# Fitting a Minibinder to Sarcosine Oxidase Subunit Gamma

The surface that the binder covers is a stretch of β-strands and their neighboring loops, where leucines, isoleucines and alanines lie among charged and polar side chains. It belongs to sarcosine oxidase subunit gamma from Alphaproteobacteria, and the binder is a helical protein of 64 residues.

Target sequence: MDAPASAGDWRYTAQGGRSEATFWGQGERPMMRLRCPADRRGVILSLPESGLPRPLVTIRTETTTRTLAMQPAGGEMILALGTEDALLDAMALSKGRFAVETQGLPPLIVPSWAEISRVIEDCR

Starting binder: QSRKSREEILDFAKENPESFALAIALFLYPFEENGGGSPEEMREELLEFLSSYIENFEKEEAAQ

Predicted complex (target, then binder):
């Protein structure tokens, strides 16, 4: 995990019992979101459309690597993780950064900032 | 692209309750932003969504 982090910032918002952390890239482009819905059924991870109907995403943290299938939703690709899923902790606690490698998109290296932990805690 | 039967979906939910709950959350997510459709429209969309989700689940397990 030696690649430099992608340019951008995590921003946290919360309203109506819902919360979200969004990684905003250059040009105010949302590059990744973690959301806790109001009913707290799971953490929703969103990525931009890749041009493929059901791309695989590989998330590489310092401690674990997971490959997951995504589905299209409203101009984004989405997946859900259980609120106690260890991948959430691995992303939040990864030393400095983790990688998000999606079929059809450039690789994304994001910092493990507190906004990620905040959304996860909101859903637990 | 075969649609799963209702019994297959119920068997999945019984065997995989956490995964089933996640499928529901994922299905409902776009409707939270745009409002829901009619119950009849939602039923058919849900059945197609669950069929696709279960196929992805099986694909991920086979790849382990």
């Amino acid at each position: 995990m030696d690649a430099p982090a992608s340019a951008g910032d995590w921003r946290y918002t919360a309203q109506g019992g819902r919360s979200e952390a969004t990684f905003w890239g250059q040009g105010e482009r949302p590059m990744m979101r973690l959301r806790c819905p109001a009913d707290r059924r799971g953490v929703i991870l969103s990525l931009p459309e890749s041009g493929l109907p059901r791309p695989l995403v590989t998330i590489r943290t310092e401690t674990t690597t997971r490959t997951l299938a995504m589905q299209p939703a409203g101009g984004e690709m989405i997946l859900a993780l259980g609120t106690e899923d260890a991948l959430l902790d691995a992303m939040a606690l990864s030393k400095g950064r983790f990688a998000v490698e999606t079929q059809g998109l450039p690789p994304l290296i994001v910092p493990s900032w507190a906004e990620i932990s905040r959304v996860i805690e909101d859903c637990r | 692209q075969s649609r799963k039967s209702r019994e297959e979906i119920l068997d999945f939910a019984k065997e995989n309750p956490e995964s089933f709950a996640l499928a529901i959350a994922l299905f409902l997510y776009p409707f939270e932003e745009n409002g829901g459709g009619s119950p009849e429209e939602m039923r058919e969309e849900l059945l197609e969504f669950l069929s696709s989700y279960i196929e992805n689940f099986e694909k991920e397990e086979a790849a382990q």

Every structure and binding effect here is a computed guess, presumably reasonable, rather than a measurement. Each mutant is made from the working design, the best so far, and compared with it. Substitutions are always in the binder.

## The second and third helices

The starting binder has no reliably modelled position on the target, so L22, in its second helix, has no assignable contacts. How does predicted affinity change with L22N? It falls. The mutant cannot be placed either, leaving no contacts to explain the drop.

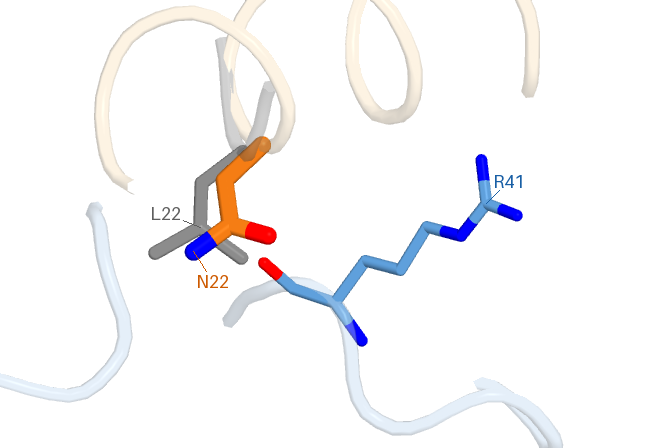
L22N near target R41, with the old binder laid onto the new pose, the old side chain in gray, the new in orange and the target's residues in blue. Each close-up shows one of several predicted models, with close polar atoms joined by dashes; some don't hold up in repeat predictions, and the text doesn't count them.

K59, in the third helix, likewise has no known partner. Does K59Y show enhanced predicted affinity? Yes, and it becomes the working design. The binder now takes a definite position, with Y59 against target R54 and L56. An aromatic ring probably offers that leucine a better nonpolar surface than a flexible lysine does.

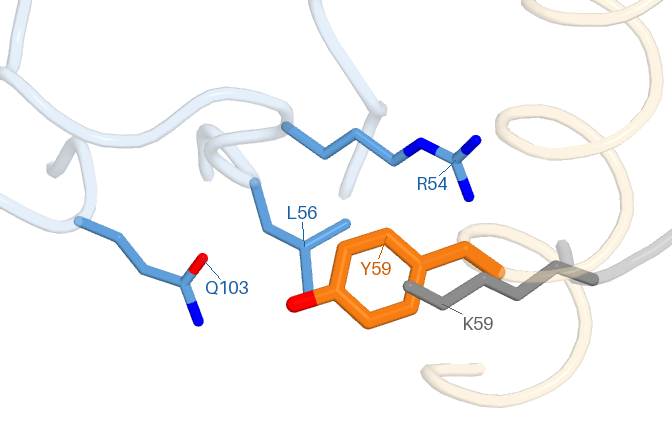
K59Y beside target R54, L56 and Q103.

## Across the target's strands

In the second helix, Y29 rests on target R35, P37 and I44, and E32 grazes P37. In the third, N56 lies against target R54 and A69, hydrogen-bonding to R54 and the M70 backbone. Is predicted binding lower or higher after Y29R/E32G/N56Y? Much lower. No convincing complex forms. An arginine beside target R35 may be repelled, though the other substitutions could share the blame.

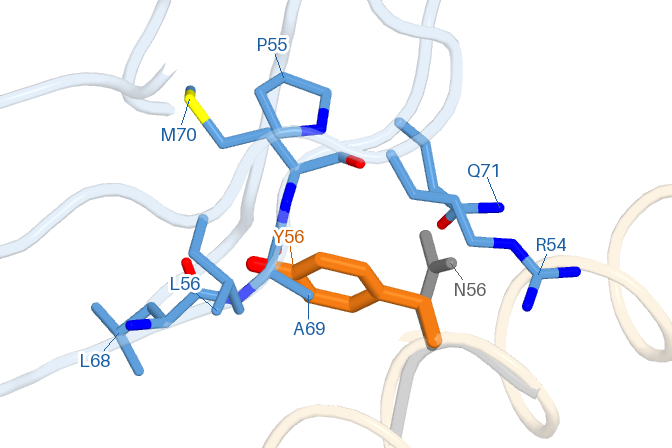
N56Y laid onto the earlier pose, near target R54, A69 and M70.

Y29W/Y53L/Q64N enlarges that same ring, replaces a third-helix tyrosine that brushes target Q71, and shortens the terminal glutamine bonded to the backbone of target T67. Weaker or stronger? Far weaker, the prediction says. The binder's placement becomes uncertain; perhaps tryptophan is too wide, or asparagine too short.

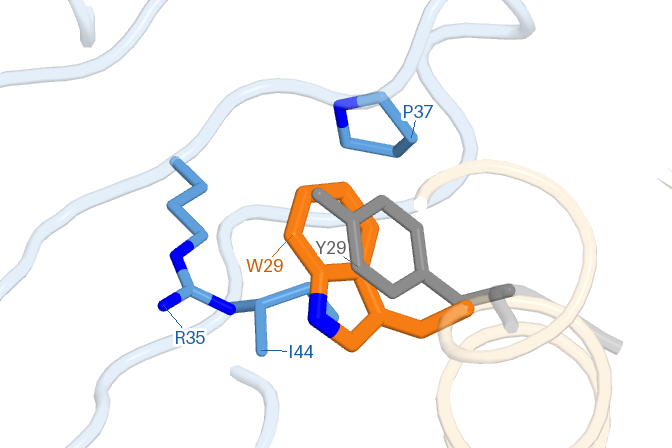
Y29W among target R35, P37 and I44.

Y29Q/S52E/N56H removes the ring from target P37 and I44, and changes two neighbors of target R54: the lightly touching S52 and the hydrogen-bonded N56. What verdict describes the expected effect on binding? Decline, and a steep one. With no dependable complex to inspect, lost aromatic packing is only one candidate cause.

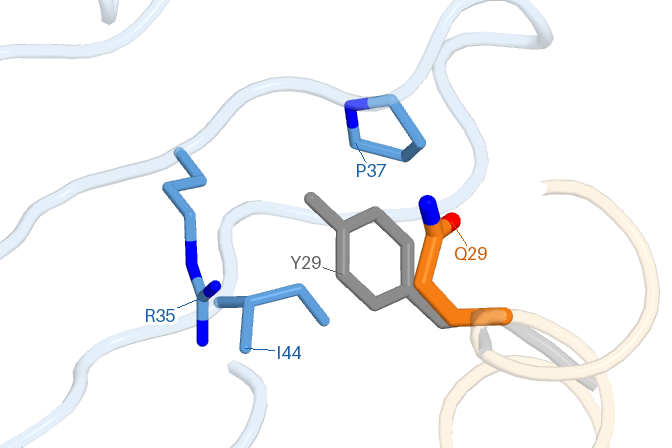
Y29Q laid onto the earlier pose, beside target R35, P37 and I44.

The second helix's L26 sits on target I44, I78, L79 and A80. Does L26I/E32I/N56E, which also alters the side chains by target P37 and R54, make a better binder? No, predicted binding is far worse. The mutant finds no clear seat. Isoleucine branches close to the backbone, which may suit both the helix and this patch less well than leucine.

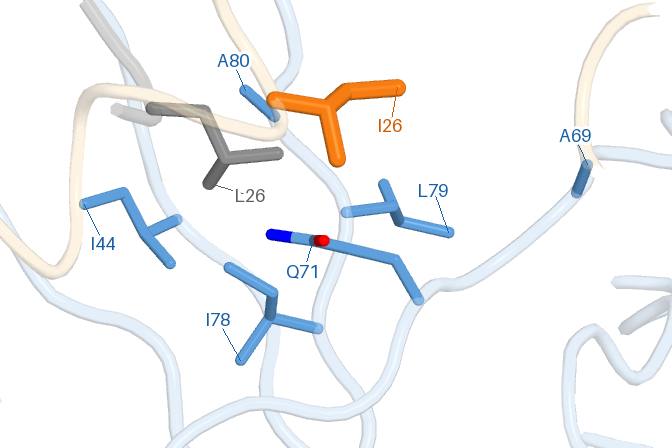
L26I over target I44, I78, L79 and A80.

L22 touches target A80, L81 and G82. In the third helix, E55 forms a salt bridge with target R54, while E60 meets target L68 and bonds to the A69 backbone. What happens to predicted affinity with L22N/E55P/E60A? It rises sharply, and all three substitutions enter the working design.

N22 stays against target A80 and L81 and adds a hydrogen bond to the G82 backbone. A60 nestles against target L68 and A69, and P55 has no lasting contact. Elsewhere, binder E32 and Q64 gain contacts while N56 and A63 lose some. The new bond may help, as may removing a charge from beside a leucine, but neither is tested alone. Recall that L22N hurt the starting binder: either its effect depends on context or its companions outweigh it.

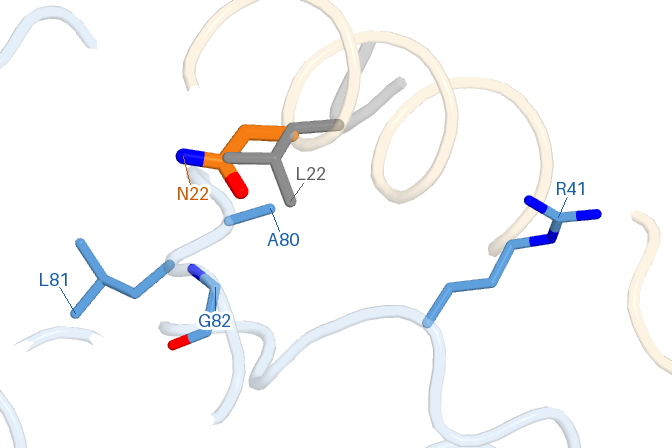
L22N beside target R41, A80, L81 and G82.

## Around target R41, Q71 and A80

Along the second helix, A25 touches target R41, L26 covers the patch around target I78, and E33 pairs with target R18. Does A25W/L26M/E33N enhance computed affinity? No, it is greatly diminished. The complex is no longer well defined, and added bulk, altered packing and a lost salt bridge are all plausible causes.

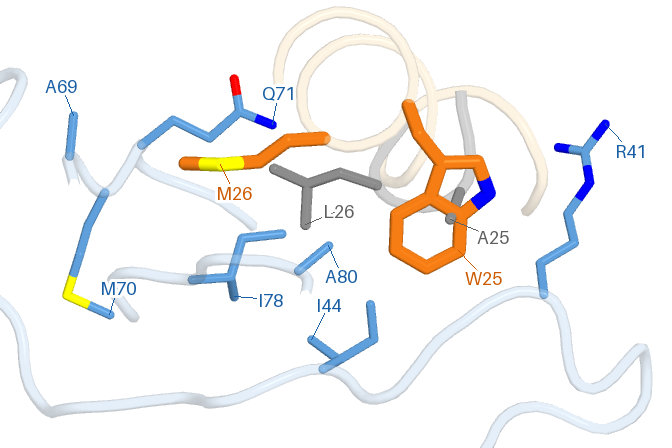
L26M and A25W near target R41, I44, Q71 and I78.

Q1 has no stable partner, N22 bonds to target G82, and Y59 leans on target L56. Is modelled binding lower or higher after Q1D/N22I/Y59D? Lower by a wide margin. No trustworthy arrangement emerges. Isoleucine's side chain cannot make the hydrogen bond and aspartate is a poor partner for leucine, so both helices may lose their grip.

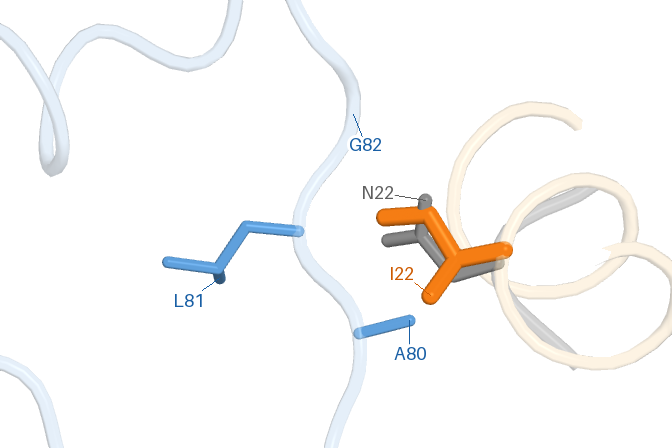
N22I laid onto the earlier pose, by target A80, L81 and G82.

Now take A25W alone, at the alanine touching target R41. Weaker or stronger? Much weaker, by prediction. This substitution is enough to unsettle the complex, which suggests that the helix lies too close to the target to admit a tryptophan.

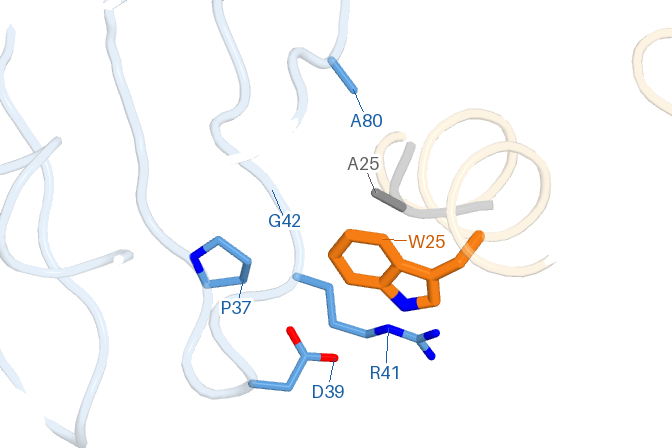
A25W among target P37, D39, R41, G42 and A80.

F49, in the third helix, rests against target Q71. What is F49I predicted to do to binding? Decline, severely. The binder loses its defined position. That modest contact hardly explains so much, and the phenylalanine may also support the binder's own fold.

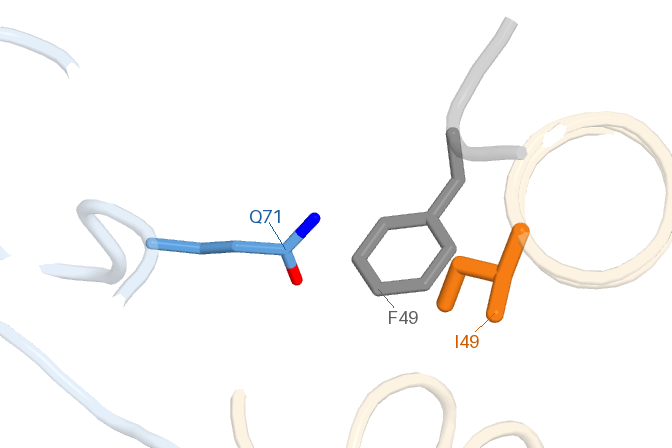
F49I next to target Q71.

L26W/A63H/Q64Y enlarges the leucine on target I78, an alanine skimming target L56, and the glutamine bonded to target T67. Does it bind better? No, it is expected to bind far worse. It cannot be placed with any assurance, possibly because the larger side chains hold the surfaces apart.

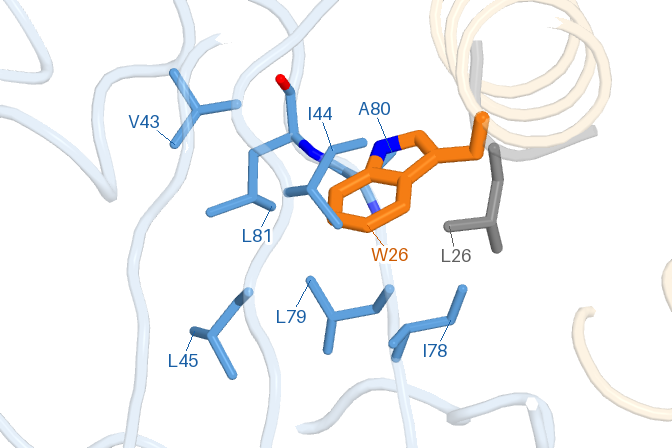
L26W laid onto the earlier pose, over target I44, I78, L79 and A80.

## Target R54, L68 and I78

P30 in the second helix and E45 in the third make no persistent target contact, while N56 hydrogen-bonds to target R54 and Q71. How does predicted affinity respond to P30L/E45Q/N56S? It rises, and this mutant becomes the working design.

L30 reaches target I78, S56 keeps a hydrogen bond to target R54, and Q45 remains without a partner. Binder E32 gives up its contacts with target R18, P37 and A38. Leucine may extend the nonpolar contact and make a more regular helix than proline, but the gain belongs to the three together.

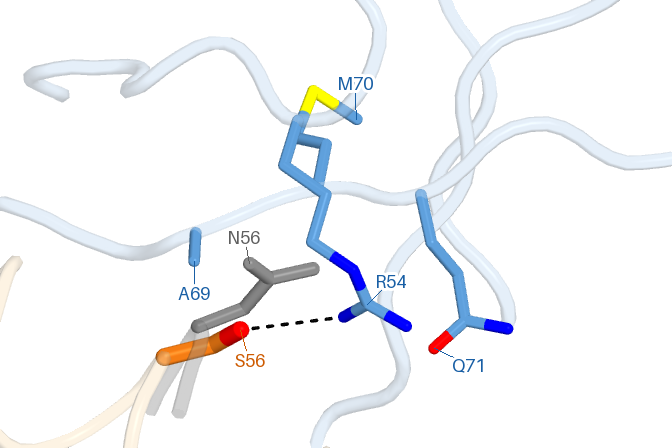
N56S near target R54, A69, M70 and Q71.

L26 now lies on target Q71, I78, L79 and A80. Does L26H show enhanced predicted affinity? No, it is sharply diminished. The mutant has no settled position, probably because a polar ring is a poor match for this largely nonpolar patch.

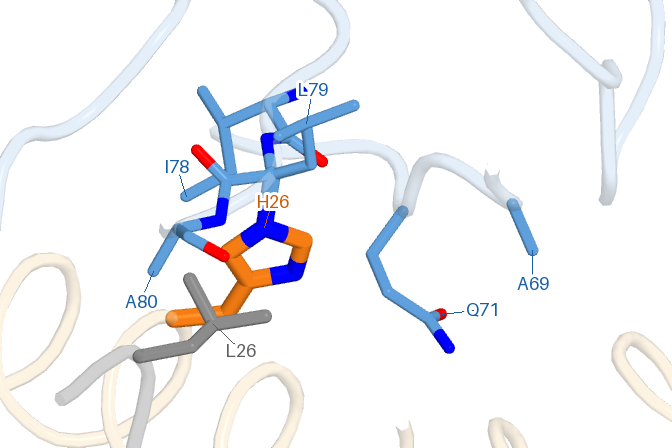
L26H facing target Q71, I78, L79 and A80.

A60 sits against target L68. Is computed binding lower or higher after A60H? Far lower. Here we still have a complex to examine: H60 touches target L56 and T67, binder Y59 loses its hold on L56, and binder E32 comes close to the similarly negative target D39. The larger side chain seems to displace its neighbor and shift the fit.

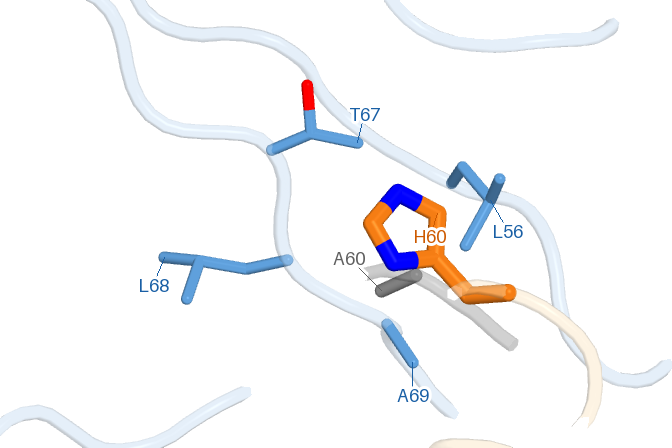
A60H among target L56, T67, L68 and A69.

## Where the target's strands meet its loops

The second helix's E18 lies near the like charge of target D85, N22 bonds to target G82 and D85, and Q64 bonds to target T67. Weaker or stronger with E18H/N22Y/Q64T? The prediction is much weaker. No reliable complex remains. Any relief from charge repulsion is presumably outweighed by disturbed hydrogen bonds or the tyrosine's bulk.

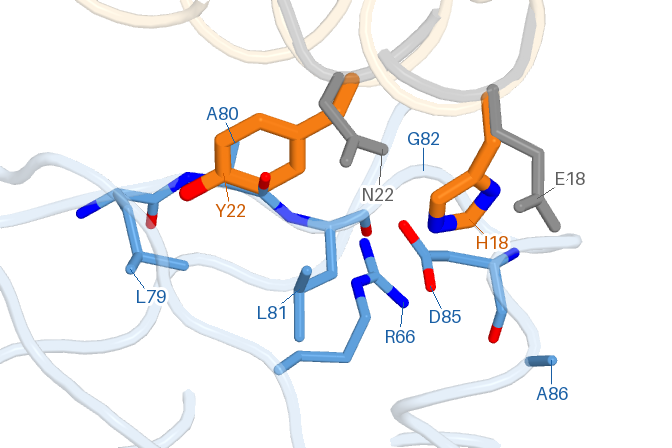
N22Y and E18H laid onto the earlier pose, near target A80, G82 and D85.

N22I/Y29D/A60Y changes that same asparagine, the alanine on target L68, and the tyrosine that now bonds to target R35 and covers P37, I44 and I78. Which word fits the modelled effect on binding? Decline, a large one. The binder's position is unresolved, and each substitution has a possible cost: lost hydrogen bonds, a charge on a nonpolar patch, or crowding.

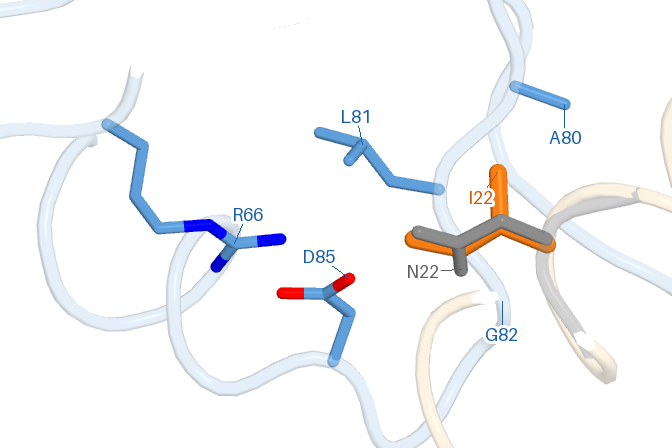
N22I laid onto the earlier pose, beside target A80, L81, G82 and D85.

L28, in the second helix, touches target R41, F49 now only grazes target Q71, and S56 bonds to target R54. Does L28Y/F49P/S56D improve binding? No, it is predicted to be much worse. The mutant has no credible placement. Proline within a helix removes a backbone hydrogen bond, so damage to the fold is one possibility.

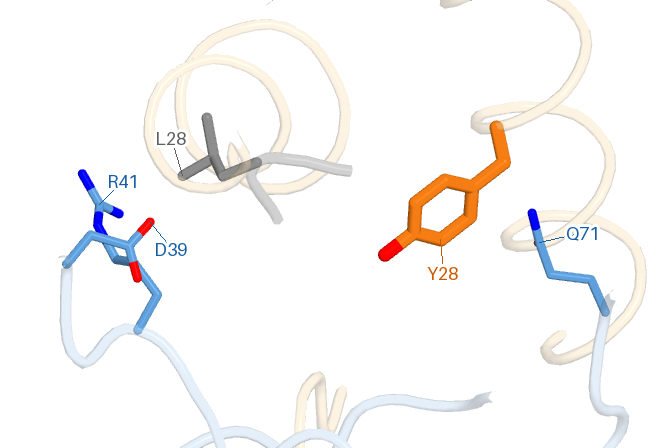
L28Y laid onto the earlier pose, near target D39, R41 and Q71.

Y29 and L30 both lean on target I78, and S52 just reaches target R54. Where does predicted affinity go with Y29I/L30A/S52G? It falls a long way. The binder cannot be firmly located. Smaller side chains probably leave the nonpolar patch less covered, and glycine may loosen the third helix.

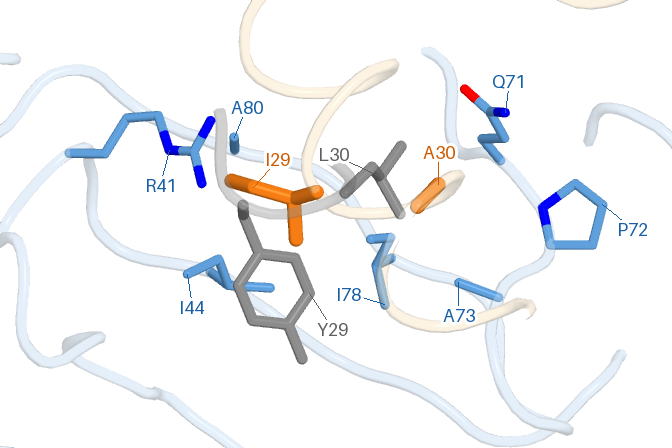
Y29I and L30A near target R41, I44, Q71 and I78.

## The interface as a whole

The best design is the P30L/E45Q/N56S mutant, which also carries K59Y and L22N/E55P/E60A. It is predicted to bind far better than the starting binder, through a well-defined interface.

Final sequence: QSRKSREEILDFAKENPESFANAIALFLYLFEENGGGSPEEMREQLLEFLSSYIPSFEYAEAAQ

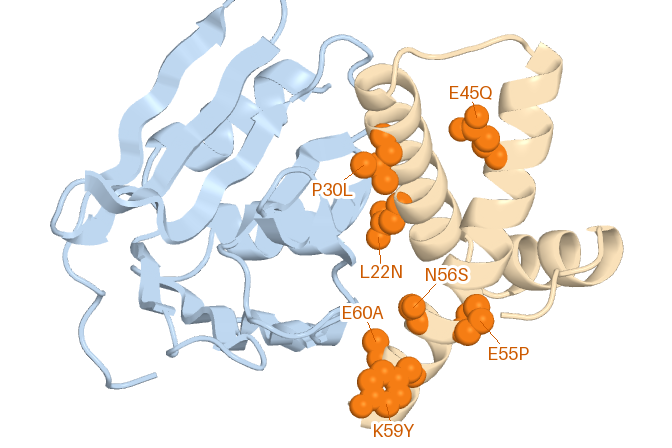
The final complex, with the target in pale blue, the binder in pale orange and the side chains that differ from the start as orange spheres.

So what does this target want? On the binder's second helix, the predictions favor nonpolar side chains over target I44, I78, L79 and A80: leucines at 26 and 30, and a tyrosine at 29 that also hydrogen-bonds to target R35. Beside them, binder A25 and L28 meet target R41, and an asparagine at 22 supplies hydrogen bonds to target G82 and D85.

On the third helix and tail, they favor tyrosine at 59 against target L56, a small residue at 60 against target L68, and hydrogen-bonding side chains at 56 and 64 for target R54 and T67. The preferences at 28, 29, 30, 56 and 64 are less certain, since those positions change only alongside others, and asparagine at 22 comes out ahead only in combination.

The clearest things to avoid come from single substitutions: bulk at 25 or 60, a polar ring at 26, and isoleucine in place of the phenylalanine at 49. Every mutant that replaces L26 or Y29 is also predicted to bind far worse, so the predictions favor keeping both, with small side chains where the helices appear to lie closest to the target.